The target is the Mu-like prophage FluMu protein gp41 from Luteibacter yeojuensis, and the binder is a nanobody, a single antibody domain that reaches its target through loops called CDRs. The chemical problem is one of mixed character. The site is largely helical and rich in positive charge, with Lys90, Arg98, Lys101 and Lys102 on the helices and Arg28 on a nearby loop. Between these charges lie small greasy patches, formed by Leu87, Val91 and Ala94 on one side and Leu16 and Ala17 on the other. A binder has to satisfy the charges and cover the grease at once. Every structure and every effect on binding described here is computed, not measured, so whether any of these designs really binds is unknown. Residues are numbered sequentially along each chain shown.

Target sequence: MNMEATKLDMEITGQLAVGLPHNGMRHREFVLRAALAGDTIGAQLAYPDGPYSLIAVDQLRRQLVRVGTIPLEQITTDYLSRELLDLDYKVIQAAERRLEKKLMQASAESSTGDASNTSSSVTATD

Starting nanobody, the first current lead: QVQLQESGGGLVQAGGSLRLSCAASGGTSSLGAMAWFRQAPGKAREFAAGINLYDGSTDYEDSVKGRFTISRDNAKNTMYLQMNSLKPEDTAVYYCAALKYYAGPIITDEDDYDYWGKGTQVTVSS

Predicted complex (target, then binder):
């Protein structure tokens, strides 16, 4: 998908609170891209009998562009299931919500040509 | 529901000191970022100081660097802003802000913080 003309940034950089272990160190920096329908479909096809939490982790795996210097092929759904702390899963989910908010703001600004002054975010409840 | 309450504002002569407090309550266990913003008369609200609650890192707006110190007491769920060498230009309403599940670099954009206090007035007389 070419987004140059729309100025949409489809990725967000964040940092894990604890990080993922690889080669004797904890990797905290991550890059997450926006979910596409294919990510959800692909995860459901990979795990057609669930459980839903496994489908969710596999979808997350598909959206992770990078975690530190860990080779991407080693960031498997099984690896994430064993090594990603629940706190850090929530950190990634919060980053995804921030990315979605920014995409909505950028889309609104692009369509009007003026920045809106009414950019109150919708806060997700825990 | 996270709730933030500022205290410690008041009137002080130039060159003096104040210590602001922000007490957090209601689901505070996963707060990852907190910050102080301030709004001077007739001006936009601006970032003053921030702290990453996971790693303790801090950052400051240039005009307050070296004079203001942000800190926190995890046991009391309270963030502080020690303000020294106060100037009339520091006169503003000071707001406490917070965000859950964030472990990255200090956020300076007010739109990224989900929880806000009501503000406390600081007035620095010449």
């Amino acid at each position: 998908m070419n987004m140059e003309a729309t100025k949409l940034d489809m990725e967000i950089t964040g940092q894990l609170a604890v990080g993922l272990p690889h080669n004797g160190m904890r990797h905290r920096e991550f890059v997450l891209r926006a979910a596409l329908a294919g990510d959800t479909i692909g995860a459901q096809l990979a795990y057609p009998d669930g459980p839903y939490s496994l489908i969710a982790v596999d979808q997350l795996r598909r959206q992770l562009v990078r975690v530190g210097t860990i080779p991407l092929e080693q960031i498997t759904t099984d690896y994430l299931s064993r090594e990603l702390l629940d706190l850090d899963y929530k950190v990634i989910q919060a980053a995804e919500r921030r990315l979605e908010k920014k995409l909505m703001q950028a889309s609104a600004e692009s369509s009007t040509g003026d920045a809106s002054n009414t950019s109150s975010s919708v806060t997700a409840t825990d | 529901q996270v709730q933030l309450q500022e205290s410690g504002g008041g009137l002080v002569q130039a060159g003096g000191s104040l210590r602001l407090s922000c007490a957090a309550s209601g689901g505070t266990s996963s707060l990852g970022a907190m910050a102080w913003f301030r709004q001077a008369p007739g001006k936009a609200r601006e970032f003053a100081a921030g702290i990453n609650l996971y790693d303790g890192s801090t950052d400051y707006e240039d005009s307050v660097k070296g004079r203001f110190t942000i800190s926190r007491d995890n046991a009391k769920n309270t963030m502080y802003l020690q303000m020294n060498s106060l100037k009339p230009e520091d006169t503003a309403v000071y707001y406490c802000a917070a965000l859950k599940y964030y472990a990255g670099p200090i956020i300076t954009d007010e739109d990224d913080y989900d929880y806000w206090g009501k503000g406390t007035q600081v007035t620095v007389s010449s």

Problem: If we make Y101D + P105E, two swaps in CDR3, do we lose affinity?

Solution: Yes, predicted affinity falls, and by a lot; the current lead stays. In the lead, the binder's Tyr101 lies against the target's Leu87, Lys90 and Val91, while Pro105 only grazes Gln15. With both swaps the model cannot settle on a placement for the binder, so there are no new contacts to read. A likely reason is that Asp101 is too small and polar to cover the greasy patch that Tyr101 covers, though Glu105 may share the blame.

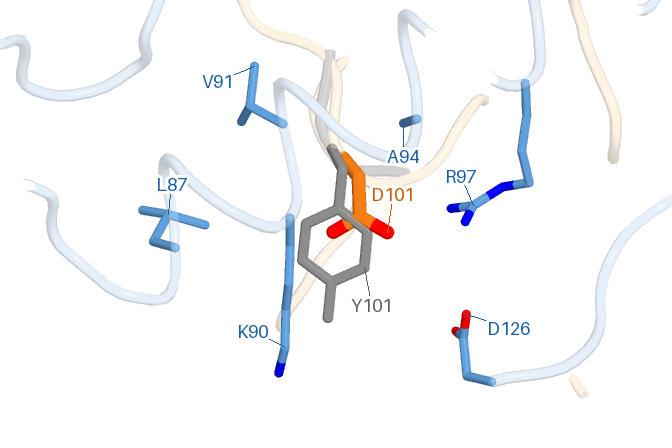
Close-up of Y101D, laid onto the earlier design's pose, with the old side chain gray, the new one orange and target residues, including Leu87, Lys90 and Val91, blue. Each close-up shows one of several predicted models, with close polar atoms joined by dashes; the description keeps to bonds found in a majority of the models.

Problem: Is binding to the target diminished in the D112F variant, a single CDR3 swap?

Solution: Yes, it is predicted to be diminished, and the current lead is kept. The binder's Asp112 makes only slight contact with the target's Lys102. Phe112 covers more, lying against both Arg98 and Lys102, but elsewhere the salt bridge between the binder's Asp55 and the target's Arg28 disappears. Plausibly, the extra surface does not repay the loss of negative charge beside a basic part of the target.

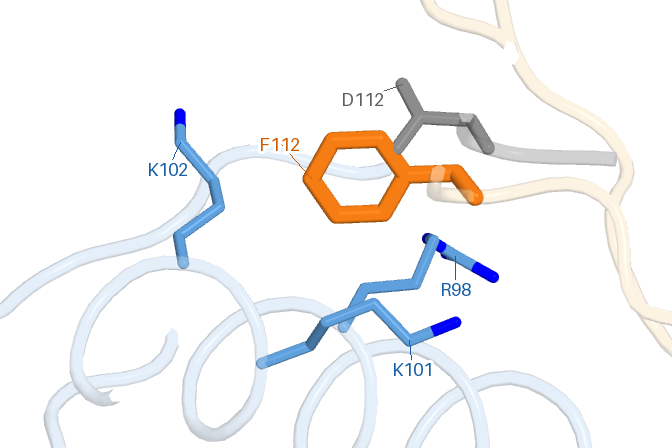
Close-up of D112F beside the target's Arg98, Lys101 and Lys102.

Problem: Next in CDR3 is a candidate with one swap, Y102I. Does it help or hurt?

Solution: It hurts, and the predicted loss is large; the current lead stands. Tyr102 of the binder rests on the target's Arg98. With Ile102 the model finds no dependable placement. Because this swap is made alone, the loss belongs to it. An aromatic ring can sit well against an arginine's charged group, and isoleucine has no ring to offer, which may be why it fails here.

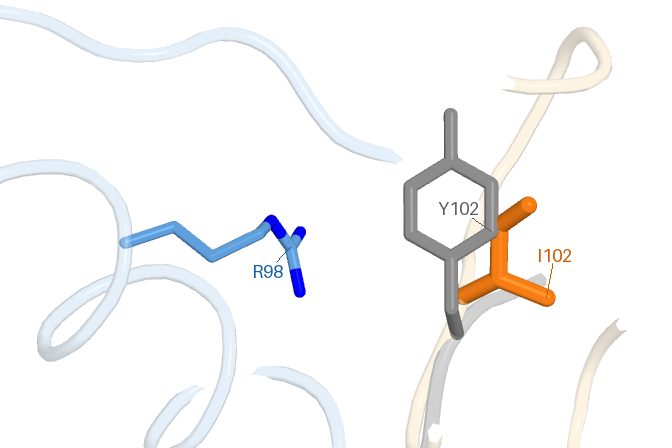
Close-up of Y102I, laid onto the earlier design's pose, with the target's Arg98.

Problem: Comment on whether Y101K + A103L, both in CDR3, favours or disfavours binding to the target.

Solution: It is predicted to disfavour binding strongly, so the current lead does not change. Tyr101 covers Leu87, Lys90 and Val91 on the target, and Ala103 touches Ala17 while its backbone hydrogen-bonds to Arg28. Neither replacement has a placement that can be trusted. Lys101 would bring positive charge towards Lys90, and Leu103 is bulkier than alanine. Either could be at fault, and the pair cannot be separated.

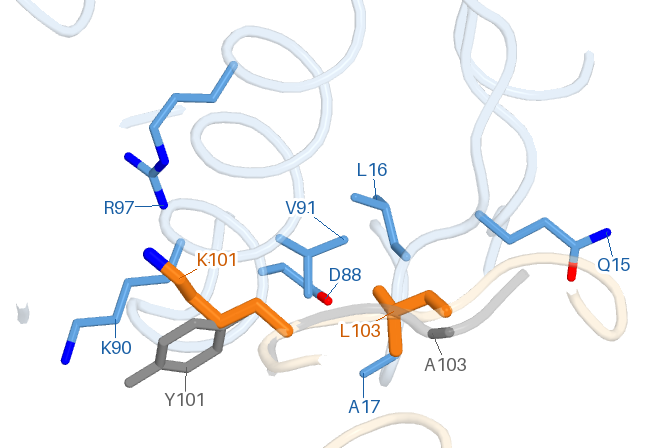
Close-up of Y101K + A103L, laid onto the earlier design's pose, with target residues including Ala17, Lys90 and Val91.

Problem: If we make K100E, reversing one charge in CDR3, do we lose affinity?

Solution: No, we are predicted to gain it, and the K100E candidate becomes the current lead. The listed contact hardly changes: Lys100 grazes the target's Ala94, and so does Glu100, although the binder as a whole shifts a little. The contacts therefore do not explain the gain. Charge offers a tentative reason, since a negative side chain should be more welcome than a positive one near so many lysines and arginines.

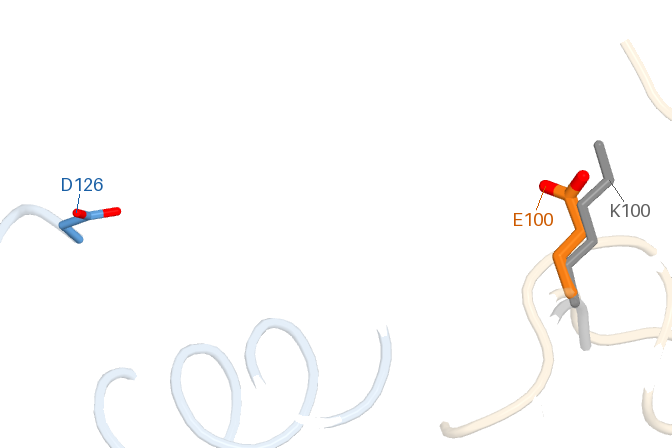
Close-up of K100E, with the target's Asp126 drawn.

Problem: Is binding to the target diminished in the Y101F + P105M variant, again in CDR3?

Solution: Yes, it is predicted to be greatly diminished, and the lead with Glu100 is retained. Phe101 still covers the target's Leu87, Lys90 and Val91, just as Tyr101 does. Pro105 has a slight contact with Gln15, and Met105 holds no lasting one. The binder's pose also moves. These contacts do not account for so large a loss, and the two swaps cannot be told apart. Tyr101's hydroxyl may matter, but that is only a possibility.

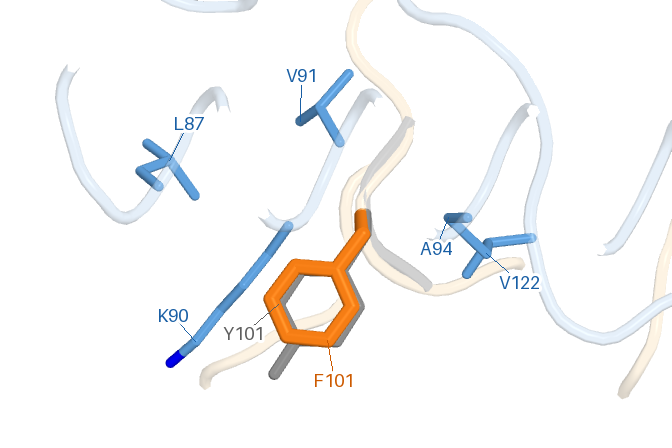
Close-up of Y101F, with the old binder laid onto the new pose and target residues including Leu87, Lys90 and Val91.

Problem: One candidate carries Y101L + A103M in CDR3. Does it help or hurt?

Solution: It hurts, with a large predicted loss, and the current lead remains. Tyr101 supplies the cover over Leu87, Lys90 and Val91; Ala103 supplies the touch on Ala17 and the backbone hydrogen bond to Arg28. After the swaps the model commits to no placement. Leu101 is greasy but not aromatic, and Met103 is larger than alanine, so loss of the ring, added bulk, or both may be responsible.

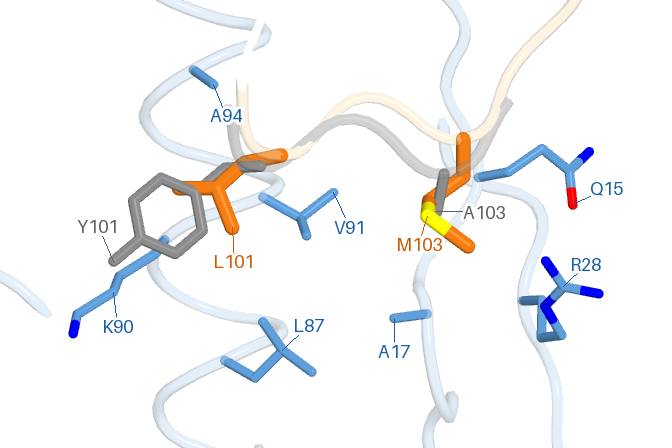
Close-up of Y101L + A103M, with target residues including Ala17, Arg28, Leu87 and Val91.

Problem: Comment on whether Y101R + D111E, two CDR3 swaps, favours or disfavours binding to the target.

Solution: It is expected to disfavour binding, and heavily; the current lead holds its place. Where Tyr101 covers Leu87, Lys90 and Val91, Arg101 lies against Lys90 and Ala94, with its positive charge close to that of Lys90. Asp111's backbone hydrogen bond to the target's Lys101 is also gone, and Glu111 finds no lasting contact. Repulsion between like charges is a reasonable suspect, alongside the lost hydrogen bond.

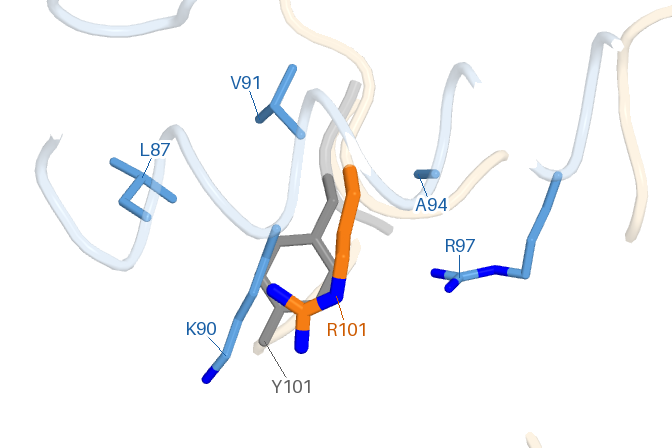
Close-up of Y101R, with target residues including Leu87, Lys90, Val91 and Ala94.

Problem: If we make D55K + Y101N, one swap in CDR2 and one in CDR3, do we lose affinity?

Solution: Yes, predicted affinity falls, and the current lead is unchanged. Asp55 forms a salt bridge with the target's Arg28; Lys55 puts a second positive charge there instead. Tyr101 spans Leu87, Lys90 and Val91, whereas Asn101 reaches only Lys90. Replacing attraction with repulsion and shrinking the greasy contact both fit the result, but the candidate does not show how much each contributes.

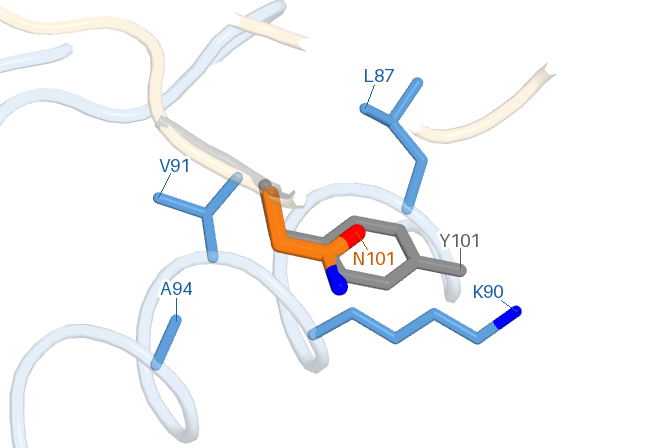
Close-up of Y101N, with the target's Leu87, Lys90, Val91 and Ala94.

Problem: Is binding to the target diminished in the Y101P + D111E variant, both swaps lying in CDR3?

Solution: Yes, it is predicted to be much diminished, so the current lead goes on. Pro101 gives up Leu87 but touches Lys90, Val91 and Ala94, and its backbone hydrogen-bonds to Arg98. Glu100 gains a salt bridge with the target's Arg97. Against this, Glu111 merely grazes Lys101, where Asp111 has a backbone hydrogen bond. The gains evidently do not compensate in the model, perhaps because proline lacks tyrosine's broad aromatic surface.

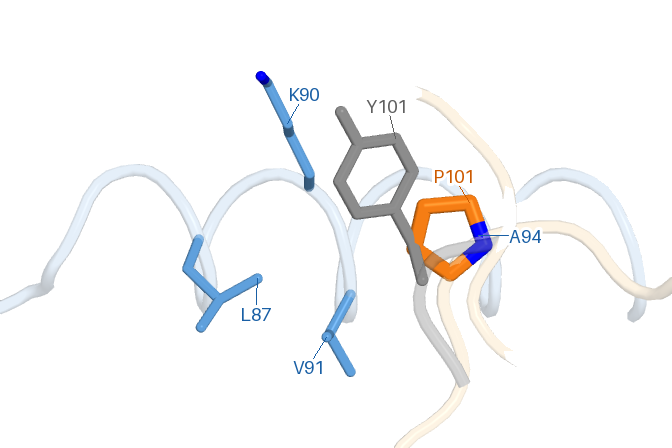
Close-up of Y101P, with the target's Leu87, Lys90, Val91 and Ala94.

Problem: Now Y54L in CDR2 is joined to A103N in CDR3. Does the pair help or hurt?

Solution: It hurts badly, by prediction, and the current lead is kept. Tyr54 touches the target's Ala17 and Leu87, while Leu54 keeps only Ala17. Ala103 gives up its contact with Ala17 and its backbone hydrogen bond to Arg28. In exchange, Asn103 lies against Gln15, bonds to it backbone to backbone, and uses its side chain to hydrogen-bond to the backbone of Leu16. New polar contacts do not rescue the candidate; the smaller reach of Leu54 may be part of the reason.

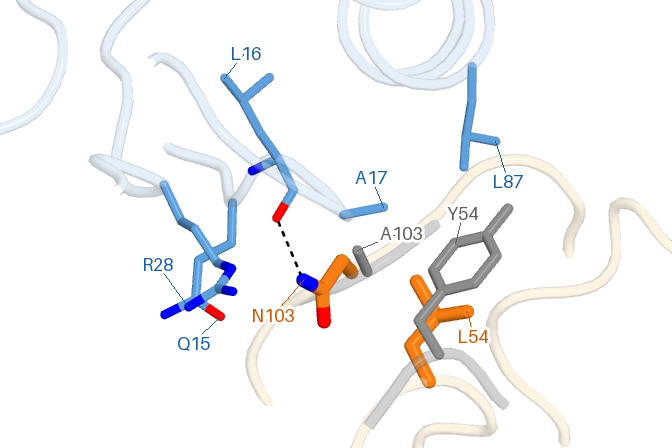
Close-up of Y54L + A103N, with the target's Gln15, Leu16, Ala17, Arg28 and Leu87.

Problem: Comment on whether E100D + Y101P, at neighbouring CDR3 positions, favours or disfavours binding to the target.

Solution: It is predicted to disfavour binding, and the current lead survives. Asp100 makes a salt bridge with the target's Arg97, where Glu100 only grazes Ala94. Pro101 loses Leu87, keeps Lys90 and Val91, and adds Ala94 and a backbone hydrogen bond to Arg98. On paper that is a fair trade, yet the prediction is worse. Loss of the tyrosine ring is a possible cause, but the two swaps arrive together.

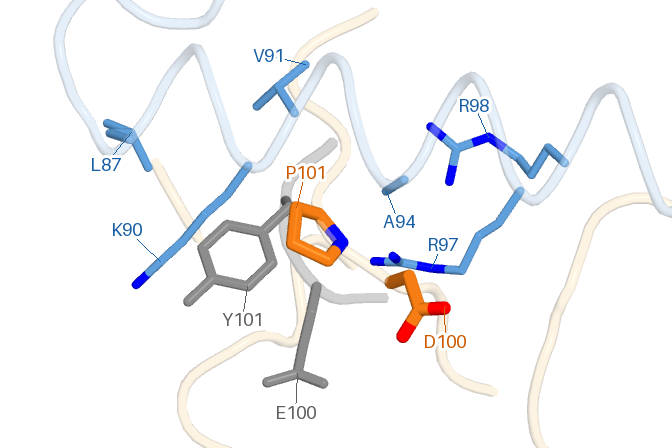
Close-up of E100D + Y101P, with target residues including Leu87, Lys90, Arg97 and Arg98.

Problem: If we make D111I + Y113F, towards the end of CDR3, do we lose affinity?

Solution: No, we are predicted to gain it, and both swaps pass into the new current lead. Ile111 keeps the backbone hydrogen bond to the target's Lys101 and adds contact with Lys101, Lys102 and Gln105. Phe113 gains a backbone hydrogen bond to Lys101, where Tyr113 has no lasting contact. The pose shifts, and Asp112 now touches Arg98. Ile111 may be using the greasy stems of the long lysine side chains, though credit cannot be divided between the swaps.

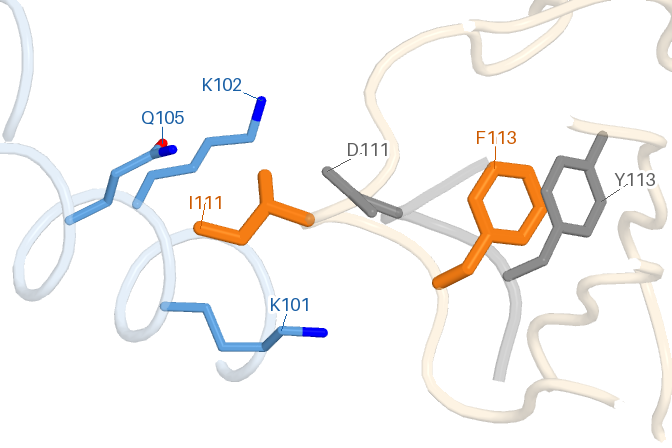
Close-up of D111I + Y113F, with the target's Lys101, Lys102 and Gln105.

Problem: Is binding to the target diminished in the A103W + F113D variant, with both changes in CDR3?

Solution: Yes, a large drop is predicted, and the current lead stays in place. Ala103 fits against Ala17 and hydrogen-bonds through its backbone to Arg28; Phe113 has its backbone hydrogen bond to Lys101. With the swaps, the model gives no placement worth interpreting. Tryptophan is far larger than alanine, so crowding is a sensible guess, but Asp113 changes at the same time.

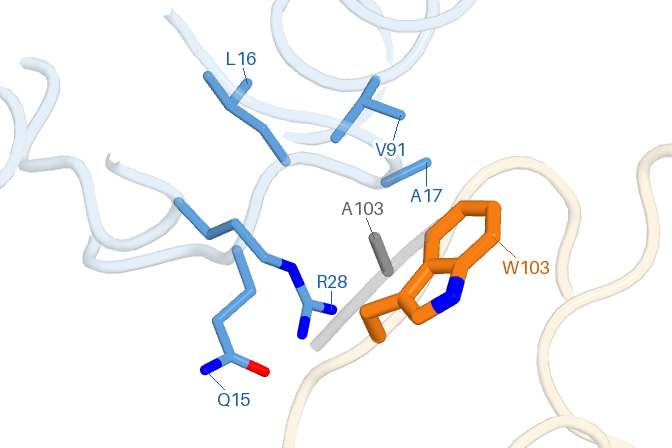
Close-up of A103W, with the target's Gln15, Leu16, Ala17, Arg28 and Val91.

Problem: Two quiet-looking CDR3 swaps come together, I106V + I107L. Do they help or hurt?

Solution: They help, by prediction, and the current lead now carries both. None of the four side chains, old or new, has a lasting contact with the target. What changes is next door: the binder's Asp112 gains a salt bridge with the target's Arg98. The swaps may act indirectly, through the shape of the loop, but the contacts do not prove it.

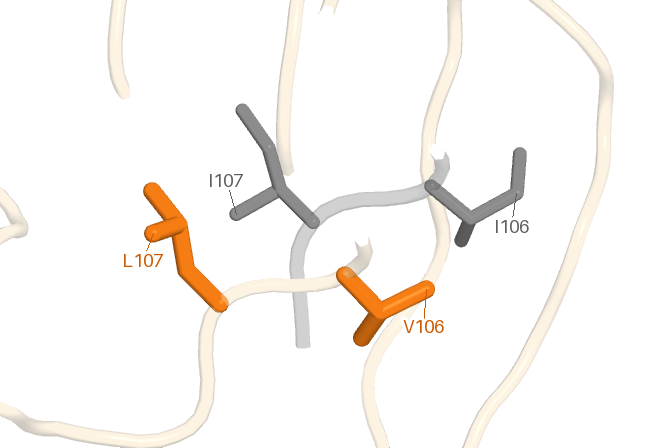
Close-up of I106V + I107L, where no target residue is close enough to be drawn.

Problem: Comment on whether G104S + D114E, both in CDR3, favours or disfavours binding to the target.

Solution: It is predicted to disfavour binding strongly, and the current lead is not replaced. Ser104 gains a hydrogen bond to the target's Gln15, which Gly104 only grazes. Glu114 makes a salt bridge with Arg97, whereas Asp114 makes one with Lys101, and the whole pose moves. Glutamate keeps the charge but is longer, which may be enough to change its partner. Which swap does the harm remains open.

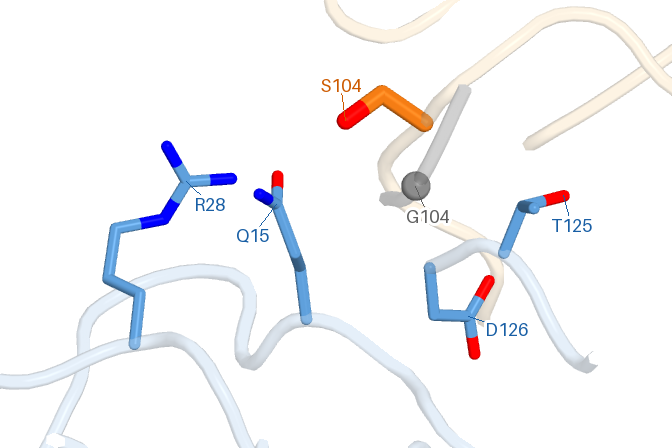
Close-up of G104S, with the target's Gln15, Arg28, Thr125 and Asp126.

The overall best is therefore the lead carrying K100E + I106V + I107L + D111I + Y113F, predicted to bind far better than the starting nanobody.

Final sequence: QVQLQESGGGLVQAGGSLRLSCAASGGTSSLGAMAWFRQAPGKAREFAAGINLYDGSTDYEDSVKGRFTISRDNAKNTMYLQMNSLKPEDTAVYYCAALEYYAGPVLTDEIDFDYWGKGTQVTVSS

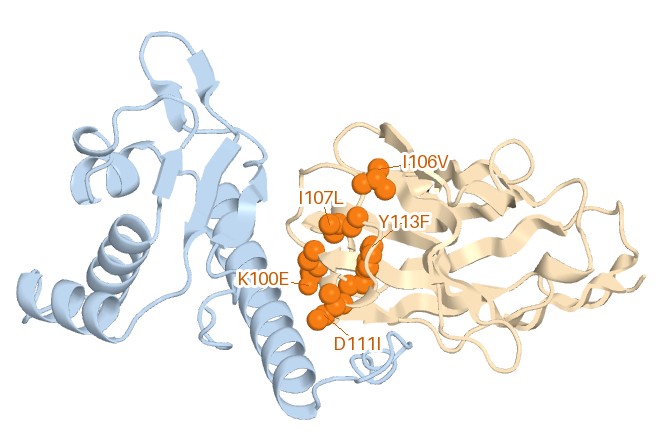
The whole final complex, target pale blue and binder pale orange, with the side chains that differ from the start shown as orange spheres.

What does this target want from a binder? The predictions favor an aromatic centre in CDR3. Tyr101 covers Leu87, Lys90 and Val91, and no replacement tried there does better, whether charged, small, greasy or even phenylalanine; each came with a second swap, so the lesson is strong but not isolated. Tyr102, on Arg98, has clearer support, because changing it alone to isoleucine is predicted to be very costly. Position 103 seems to want something small: Ala103 meets Ala17 and Arg28, and every larger residue tried there loses, always in company. Tyr54 in CDR2 also serves Ala17, with a side-chain hydrogen bond to its backbone in the final model.

Around the basic residues, the predictions favor acids in particular places. Asp112 pairs with Arg98 and Lys102, Asp114 pairs with Lys101, and glutamate is preferred to lysine at 100. Yet acid is not best everywhere: at 111, isoleucine lies along Lys101, Lys102 and Gln105 in a better-predicted design, although Y113F came with it. What to avoid is added positive charge facing Lys90 or Arg28, bulk at 103, and the assumption that a new hydrogen bond or salt bridge must pay for a lost fit. Several losing candidates gain such contacts and are still predicted to bind less well.